The nanobody covers a largely helical face of the transcription antitermination protein NusB from an Ignavibacteria bacterium. The patch runs along a helix bearing charged, polar and hydrophobic side chains, and extends onto neighboring loops and part of another helix.

Target sequence: MKKTTEKNNTFPISSIRRVKGSRRFVREKVLQILVSHFVSGSDINELIDNIFYRDYKIDSDNEVTETAPKEKTNKILTEEELEELEADAGIDWREEDIKLAHTIINGALAENDFVVEKLKEISKHWRYERISIIDRVLILMAVSEILHCPEIPIKVSINEVVDIAKIYSTDKSTQFINGILDTILTFLMNENKVNKTGRGLK

Starting nanobody: QVQLQESGGGLVQAGGSLRLSCAVSGITGIPYFMYWYRQAPGKQRELVAIIQDNGTITYADSAKGRFTISRDNTKNTVYLQMDNLKPEDTAVYYCNALYKKGSYWGQGTQVTVSS

Folding the sequences together gives this model.
């Protein structure tokens, strides 16, 4: 039951639904944006608009002012399309979620050269090219949070990217990401670059 | 309602300086982020500098040591001081703001650095 191209006209017409944003959804969308940016070289702001803010719905019935919705259709969704709707559904982000997303992205872009340098040092340069793009971006996202999100505990940032790696990468990746982040964190702490406040002090 | 207006662009000789301004209207607080971007002909738009609502500043590598972003809270205006300009800095410079749930752009101001 993975994918189907069947069109189904027998189910009720659904209206546009928005799921509530969460910090997990923020990080998953940021992963998607950053991977796309580094792989394709696409403009980061267009990716943010298309991935984080864009409301791409199979059964969108109005107010789609972006993308190329052809025309309003009364469409009945298959079970696979219903399962995918949650993944592609518009998200009702709170202001703090939006601020979090942009903080991680801005920090990732600012820290990319530093993280690449550290990855090459730790992996002895020749193995750097074998690190998957997903793992590299997850490491970069965690470093961005550690450096630029003073209210988020370090452990939370590391655990969240490890949990995402379990879904989008491999079990080996989770151990690798943990080890790399421990090494980078030790360096950052020794350089007095980590500045956590309030809840971030955990 | 939120509007961003850039100014201060123009023609300058290499080694010279310019100060760009971005005035923000239609808001009642401070944007979470204010950005300067630039786009040279035939190139993708690239980040120059960021200033956050808490005062944190970030520079792209091309801007470090030469450009300074600052904010005047009384005028709701963000500045980009550009020193030691090079022909490679020739571009349209855009101001961008993240305010509440929206991202807003100015129209851009041309900076041309002659050799």
């Amino acid at each position: 039951m993975k994918k189907t191209t069947e069109k189904n006209n027998t189910f009720p017409i659904s209206s546009i639904r928005r799921v509530k944003g969460s910090r997990r959804f923020v990080r998953e969308k940021v992963l998607q944006i950053l991977v796309s940016h580094f792989v394709s070289g696409s403009d980061i702001n267009e990716l943010i608009d298309n991935i984080f803010y864009r409301d791409y719905k199979i059964d969108s019935d109005n107010e789609v002012t972006e993308t190329a919705p052809k025309e309003k259709t009364n469409k009945i969704l298959t079970e696979e399309e219903l399962e995918e709707l949650e993944a592609d559904a518009g998200i009702d982000w709170r202001e703090e979620d939006i601020k979090l997303a942009h903080t991680i992205i801005n920090g990732a872009l600012a820290e990319n050269d530093f993280v690449v340098e550290k990855l090459k040092e730790i992996s002895k340069h020749w193995r750097y090219e074998r690190i998957s793009i997903i793992d590299r971006v997850l490491i970069l996202m965690a470093v961005s949070e550690i450096l630029h999100c003073p209210e988020i505990p370090i452990k939370v940032s590391i655990n969240e990217v490890v949990d995402i790696a379990k879904i989008y990468s491999t079990d080996k990746s989770t151990q690798f990401i943990n080890g790399i982040l421990d090494t980078i964190l030790t360096f950052l702490m020794n350089e007095n670059k980590v500045n956590k406040t309030g809840r971030g002090l955990k | 309602q939120v509007q961003l207006q850039e100014s201060g662009g123009g023609l300058v000789q290499a080694g010279g300086s310019l100060r760009l301004s971005c005035a923000v209207s239609g808001i009642t607080g401070i944007p979470y982020f204010m950005y300067w971007y630039r786009q040279a002909p035939g190139k993708q738009r690239e980040l120059v500098a960021i200033i956050q609502d808490n005062g944190t500043i970030t520079y792209a590598d091309s801007a470090k040591g030469r450009f300074t972003i600052s904010r005047d809270n009384t005028k709701n205006t963000v500045y980009l001081q550009m020193d030691n300009l090079k022909p490679e800095d020739t571009a349209v410079y855009y101001c961008n703001a993240l305010y509440k749930k929206g991202s807003y752009w100015g129209q851009g101001t041309q900076v041309t650095v002659s050799s």

Numbering is sequential along each chain, with no antibody scheme applied. The structures are computed rather than measured, as is every judgment of whether a replacement strengthens, weakens or preserves binding.

In the starting model, the binder's CDR1 lies along the main helix, with Y32 against target E95 and K99, F33 against H102 and T103, and Y35 against N106. Binder D53 in CDR2 pairs with target K99. From CDR3, L98 rests on target I98 and H102, while K101 reaches the stretch from D92 to I98. Framework residues Y37 and W105 meet target N45. Each variant is compared with the parent sequence, the best design up to that point.

The first variant, F33V+D53E, is strongly disfavored by the calculation. Valine offers less surface than the ring that lay on target H102 and T103, and glutamate lengthens the acid that paired with target K99. No reliable binding pose emerges, and either replacement could be responsible.

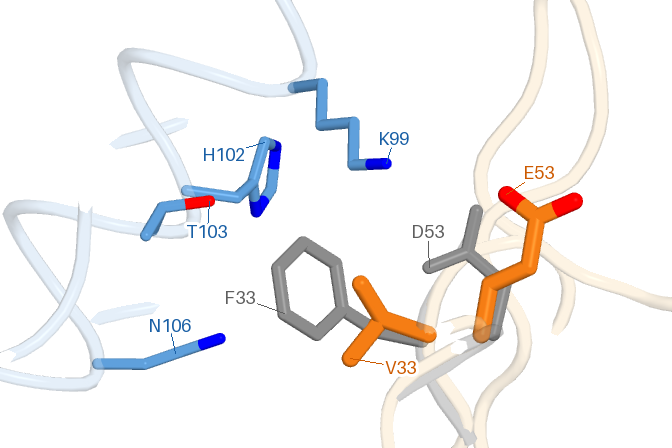
F33V+D53E is laid onto the parent pose near target K99, H102, T103 and N106, with old side chains gray, new ones orange and target residues blue. These views use one predicted model apiece and draw its polar contacts as dashes; only those that persist from model to model count as bonds in the text.

Q52D+L98P is disfavored. Position 52 in CDR2 has no stable contact as either residue. In CDR3, proline still touches target H102 but gives up the leucine's packing on target I98. The binder shifts, gaining a hydrogen bond from Y35 to target H102 and losing those from Q44 and K101 to the target backbone.

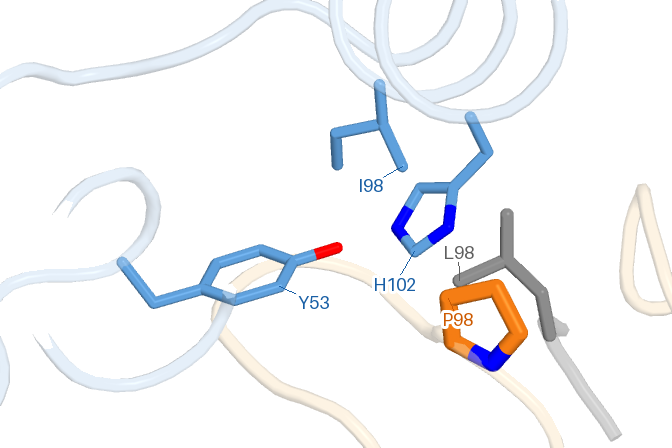
L98P is shown with target Y53, I98 and H102.

The calculation weighs heavily against Y32N+F33Y. Asparagine removes the ring that lay on target E95 and K99 and hydrogen-bonded to E95 through its hydroxyl, while tyrosine adds a hydroxyl to the ring facing H102 and T103. The complex can no longer be modelled with confidence, so the two effects remain unresolved.

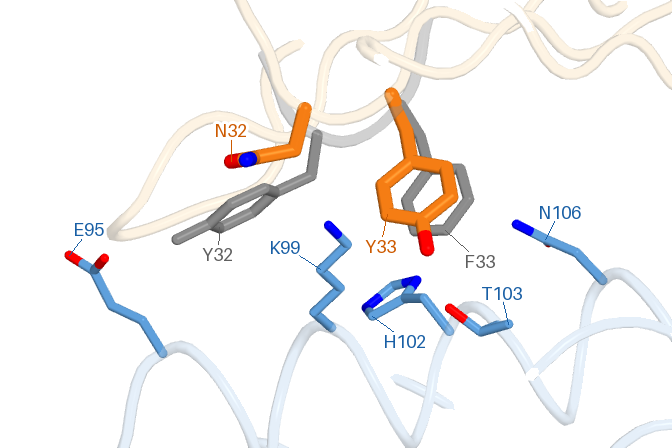
Y32N+F33Y is superimposed on the parent pose beside target E95, K99, H102, T103 and N106.

Y32P+K101V is also strongly disfavored, with no dependable pose. Proline lacks the tyrosine's ring and hydroxyl. Valine cannot reproduce the lysine's salt bridge to target D92 or its hydrogen bond to the W93 backbone. Both original side chains touched target E95, so the pair probably strips that end of the site.

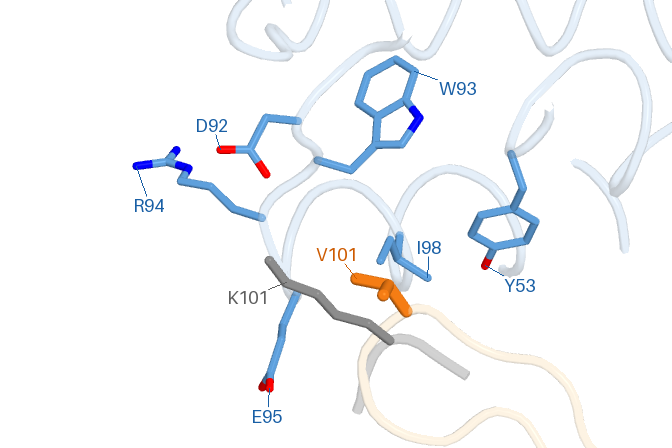
K101V is placed on the parent pose among target Y53, D92, W93, R94, E95 and I98.

With F33Y+Y35I, predicted binding falls sharply and the binder's placement becomes uncertain. Binder Y35 both packed against target N106 and hydrogen-bonded to it, whereas isoleucine is shorter and has no polar group. That loss is a plausible cause, though the added hydroxyl at position 33 may contribute.

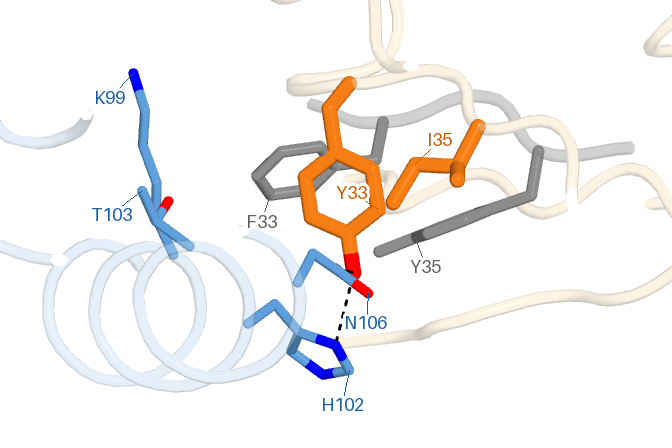
F33Y+Y35I is shown with target K99, H102, T103 and N106.

L98N alone is strongly disfavored by the calculation, which finds no convincing pose. Asparagine is close to leucine in size but puts a polar amide against target I98 and H102. This spot appears to need a nonpolar surface.

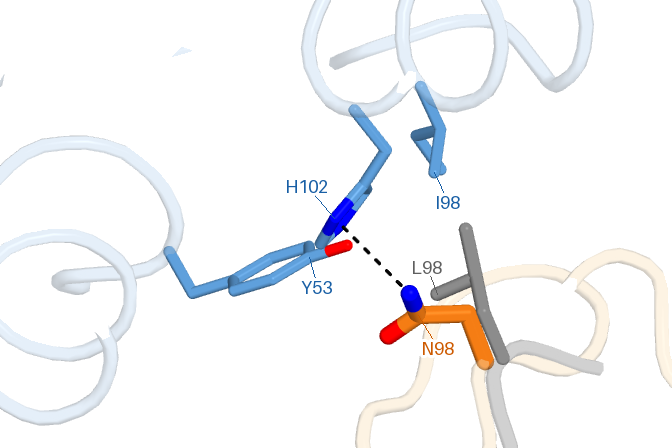
L98N is shown beside target Y53, I98 and H102.

D53S+N96P fares far worse than the parent sequence and has no well-defined pose. Serine removes the charge that paired with target K99. Binder N96 only grazed target N45, but proline could distort the backbone at the base of CDR3, so the salt bridge cannot take all the blame.

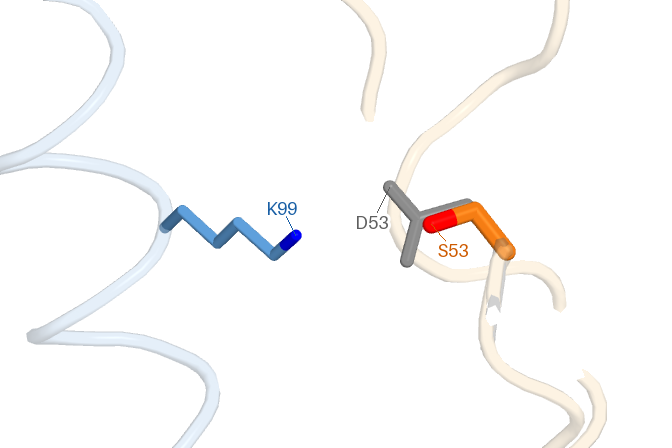
D53S is overlaid on the parent pose next to target K99.

Q52D on its own is favored by the calculation and becomes the parent sequence. Neither side chain holds a persistent contact with the target, so the contacts do not explain the gain. Extra negative charge in the loop facing target K99 may help. The result also points to L98P as the liability in the earlier pairing.

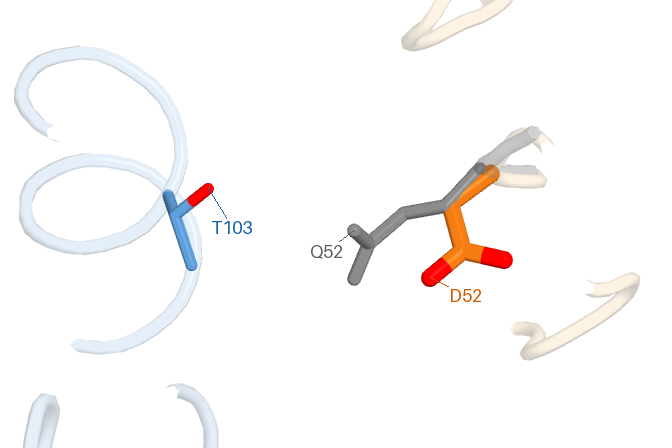
Q52D is shown with target T103.

The calculation disfavors Y32W+L98M. Tryptophan spreads over target E95, I98 and K99 but lacks the tyrosine's hydrogen bond to E95. Methionine keeps target H102 and, like proline before it, loses I98. Binder F33 and T58 pick up packing on target K99 and A110, respectively, while binder Q44 loses its bond to the target G41 backbone.

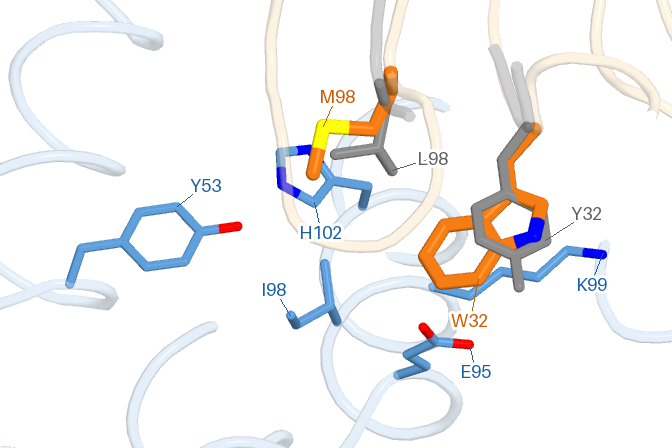
Y32W+L98M is shown with target Y53, E95, I98, K99 and H102.

Y32H+F33M is strongly disfavored, and no trustworthy pose remains. Histidine is shorter than the tyrosine that reached target E95, and methionine puts a flexible chain where a flat ring met H102 and T103. Either could loosen the fit of CDR1 along the helix.

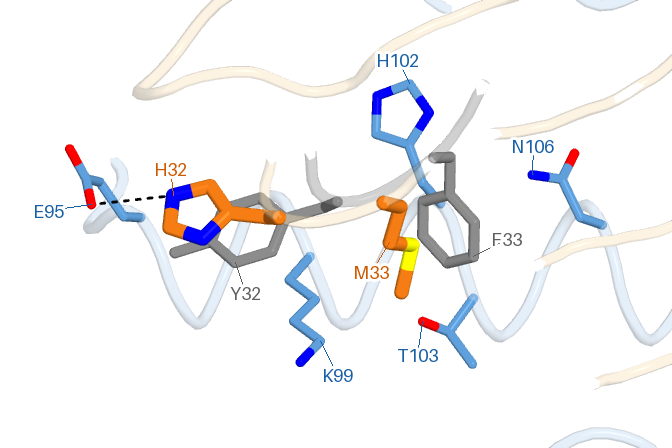
Y32H+F33M is shown with target E95, K99, H102, T103 and N106.

The single replacement D53F brings a large drop in predicted binding and leaves the pose undetermined. A bulky, neutral ring takes the place of the carboxylate paired with target K99. Lost charge pairing is a likely reason, although crowding could add to it.

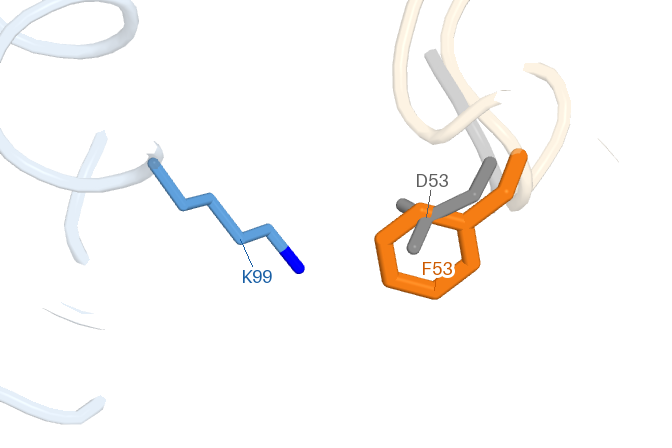
D53F is laid onto the parent pose beside target K99.

L98D+K101Q is heavily disfavored by the calculation, again without a credible pose. Aspartate brings a charge to the spot by target I98 where even asparagine was poorly tolerated. Glutamine shortens and neutralizes the lysine, which in this parent sequence bonds to the target W93 backbone and lies along R94, E95 and I98. Its share of the loss is unknown.

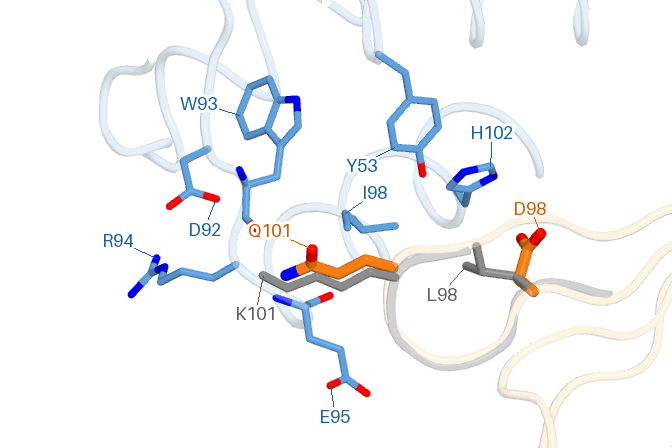
L98D+K101Q is superimposed on the parent pose with target Y53, D92, W93, R94, E95, I98 and H102.

Y35N+D53V is strongly disfavored too, and the binder cannot be placed reliably. Asparagine can form hydrogen bonds but lacks the reach and flat face that tyrosine presented to target N106. Valine, meanwhile, cannot form the salt bridge to target K99.

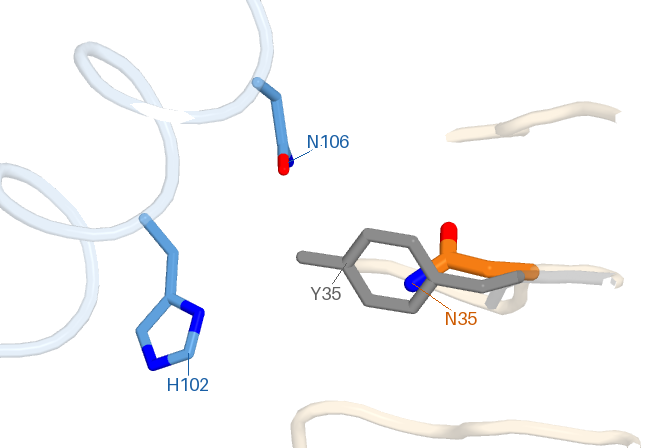
Y35N is overlaid on the parent pose near target H102 and N106.

The calculation favors N54D+S103K, and both replacements join Q52D in the parent sequence. Binder S103 in CDR3 had no lasting contact, whereas the longer lysine packs on target H102 and hydrogen-bonds to target N45, linking two parts of the site. Position 54 in CDR2 makes no consistent contact before or after. The lysine offers the more visible explanation, but neither replacement is tested alone.

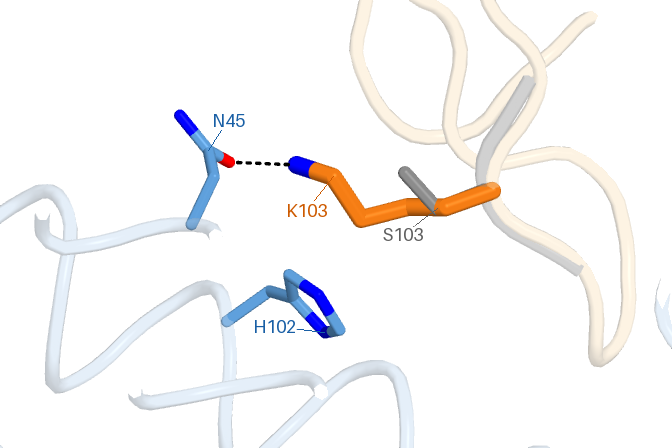
S103K is shown with target N45 and H102.

Y32W by itself is disfavored. The indole keeps the packing on target E95 and K99 and adds I98, but the hydrogen bond to E95 disappears, as does binder K100's packing on that residue. A broader ring apparently does not make up for the tyrosine hydroxyl.

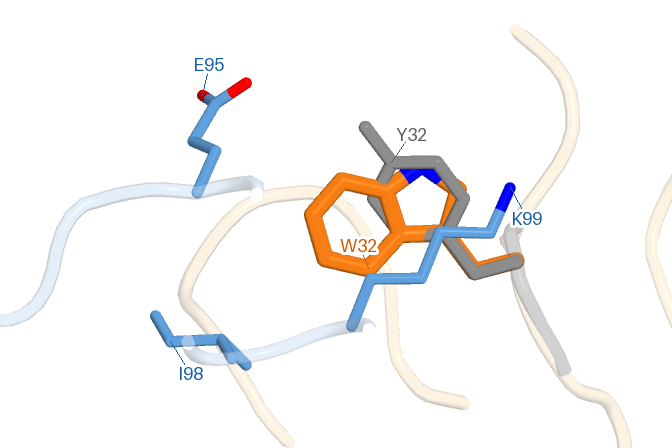
Y32W is shown with target E95, I98 and K99.

Y35K is strongly disfavored by the calculation. Lysine still hydrogen-bonds to target N106 but no longer packs against it. Binder K101 and K103 gain salt bridges to target D92 and D49, respectively, while K103 lets go of target N45 and binder R45 loses a salt bridge to target D43. A hydrogen bond at position 35 seems insufficient without the ring behind it.

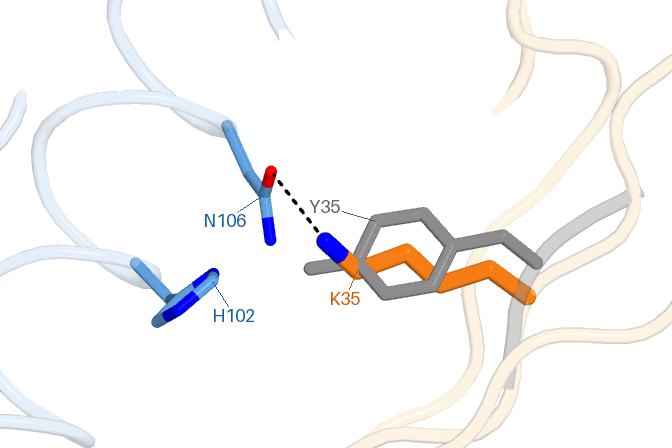
Y35K is shown with target H102 and N106.

Y32L lowers predicted binding markedly. Leucine retains packing on target E95 but loses both the hydrogen bond and the contact with K99. The binder shifts, bringing F33 against target K99 and letting D52 and D54 pair with it, at the cost of the contacts from binder Y37, R45 and L98 to target N45, D43 and I98. The tyrosine may therefore help hold the whole interface in register.

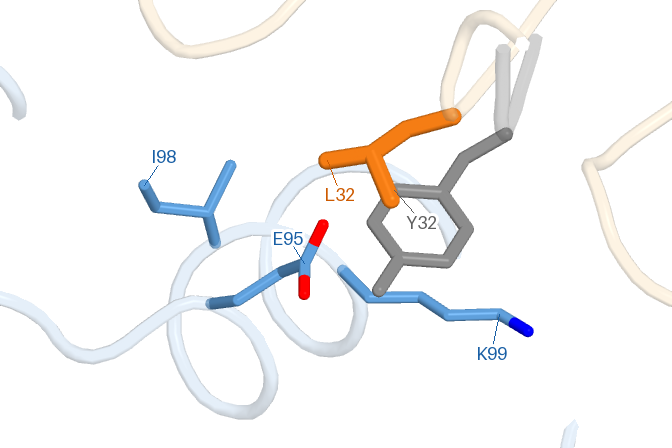
Y32L is shown with target E95, I98 and K99.

The best design overall carries Q52D+N54D+S103K. The calculation strongly favors it over the starting nanobody, and its interface is modelled with confidence.

Final nanobody: QVQLQESGGGLVQAGGSLRLSCAVSGITGIPYFMYWYRQAPGKQRELVAIIDDDGTITYADSAKGRFTISRDNTKNTVYLQMDNLKPEDTAVYYCNALYKKGKYWGQGTQVTVSS

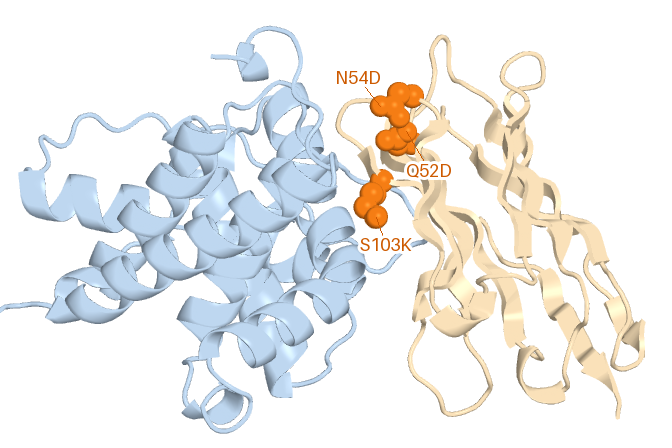
The final complex is shown with the target pale blue, the binder pale orange and the side chains that differ from the start as orange spheres.

Against this face of NusB, the predictions favor a binder that lays aromatic and aliphatic side chains along the main helix and adds well-placed polar bonds. Tyrosine is preferred at binder positions 32 and 35, where it supplies both packing and a hydrogen bond, to target E95 and N106 respectively. Position 98 does best as leucine against target I98 and H102, and position 53 as aspartate opposite target K99. Binder F33 on target H102 and T103, and K101 at the target W93 backbone, are worth keeping, though each is only ever replaced alongside another residue. The framework completes the modelled interface, with Y37 and W105 at target N45, Q44 at G41 and R45 at D43.

The predicted gains come from positions that start without stable contacts: aspartate at 52, and aspartate at 54 together with a lysine at 103 that reaches target N45 and H102. The predictions argue against giving up either tyrosine, putting a polar residue or proline at 98, or placing a bulky neutral side chain at 53. They also discourage trading these central contacts for extra salt bridges, which do not rescue the variants that gain them.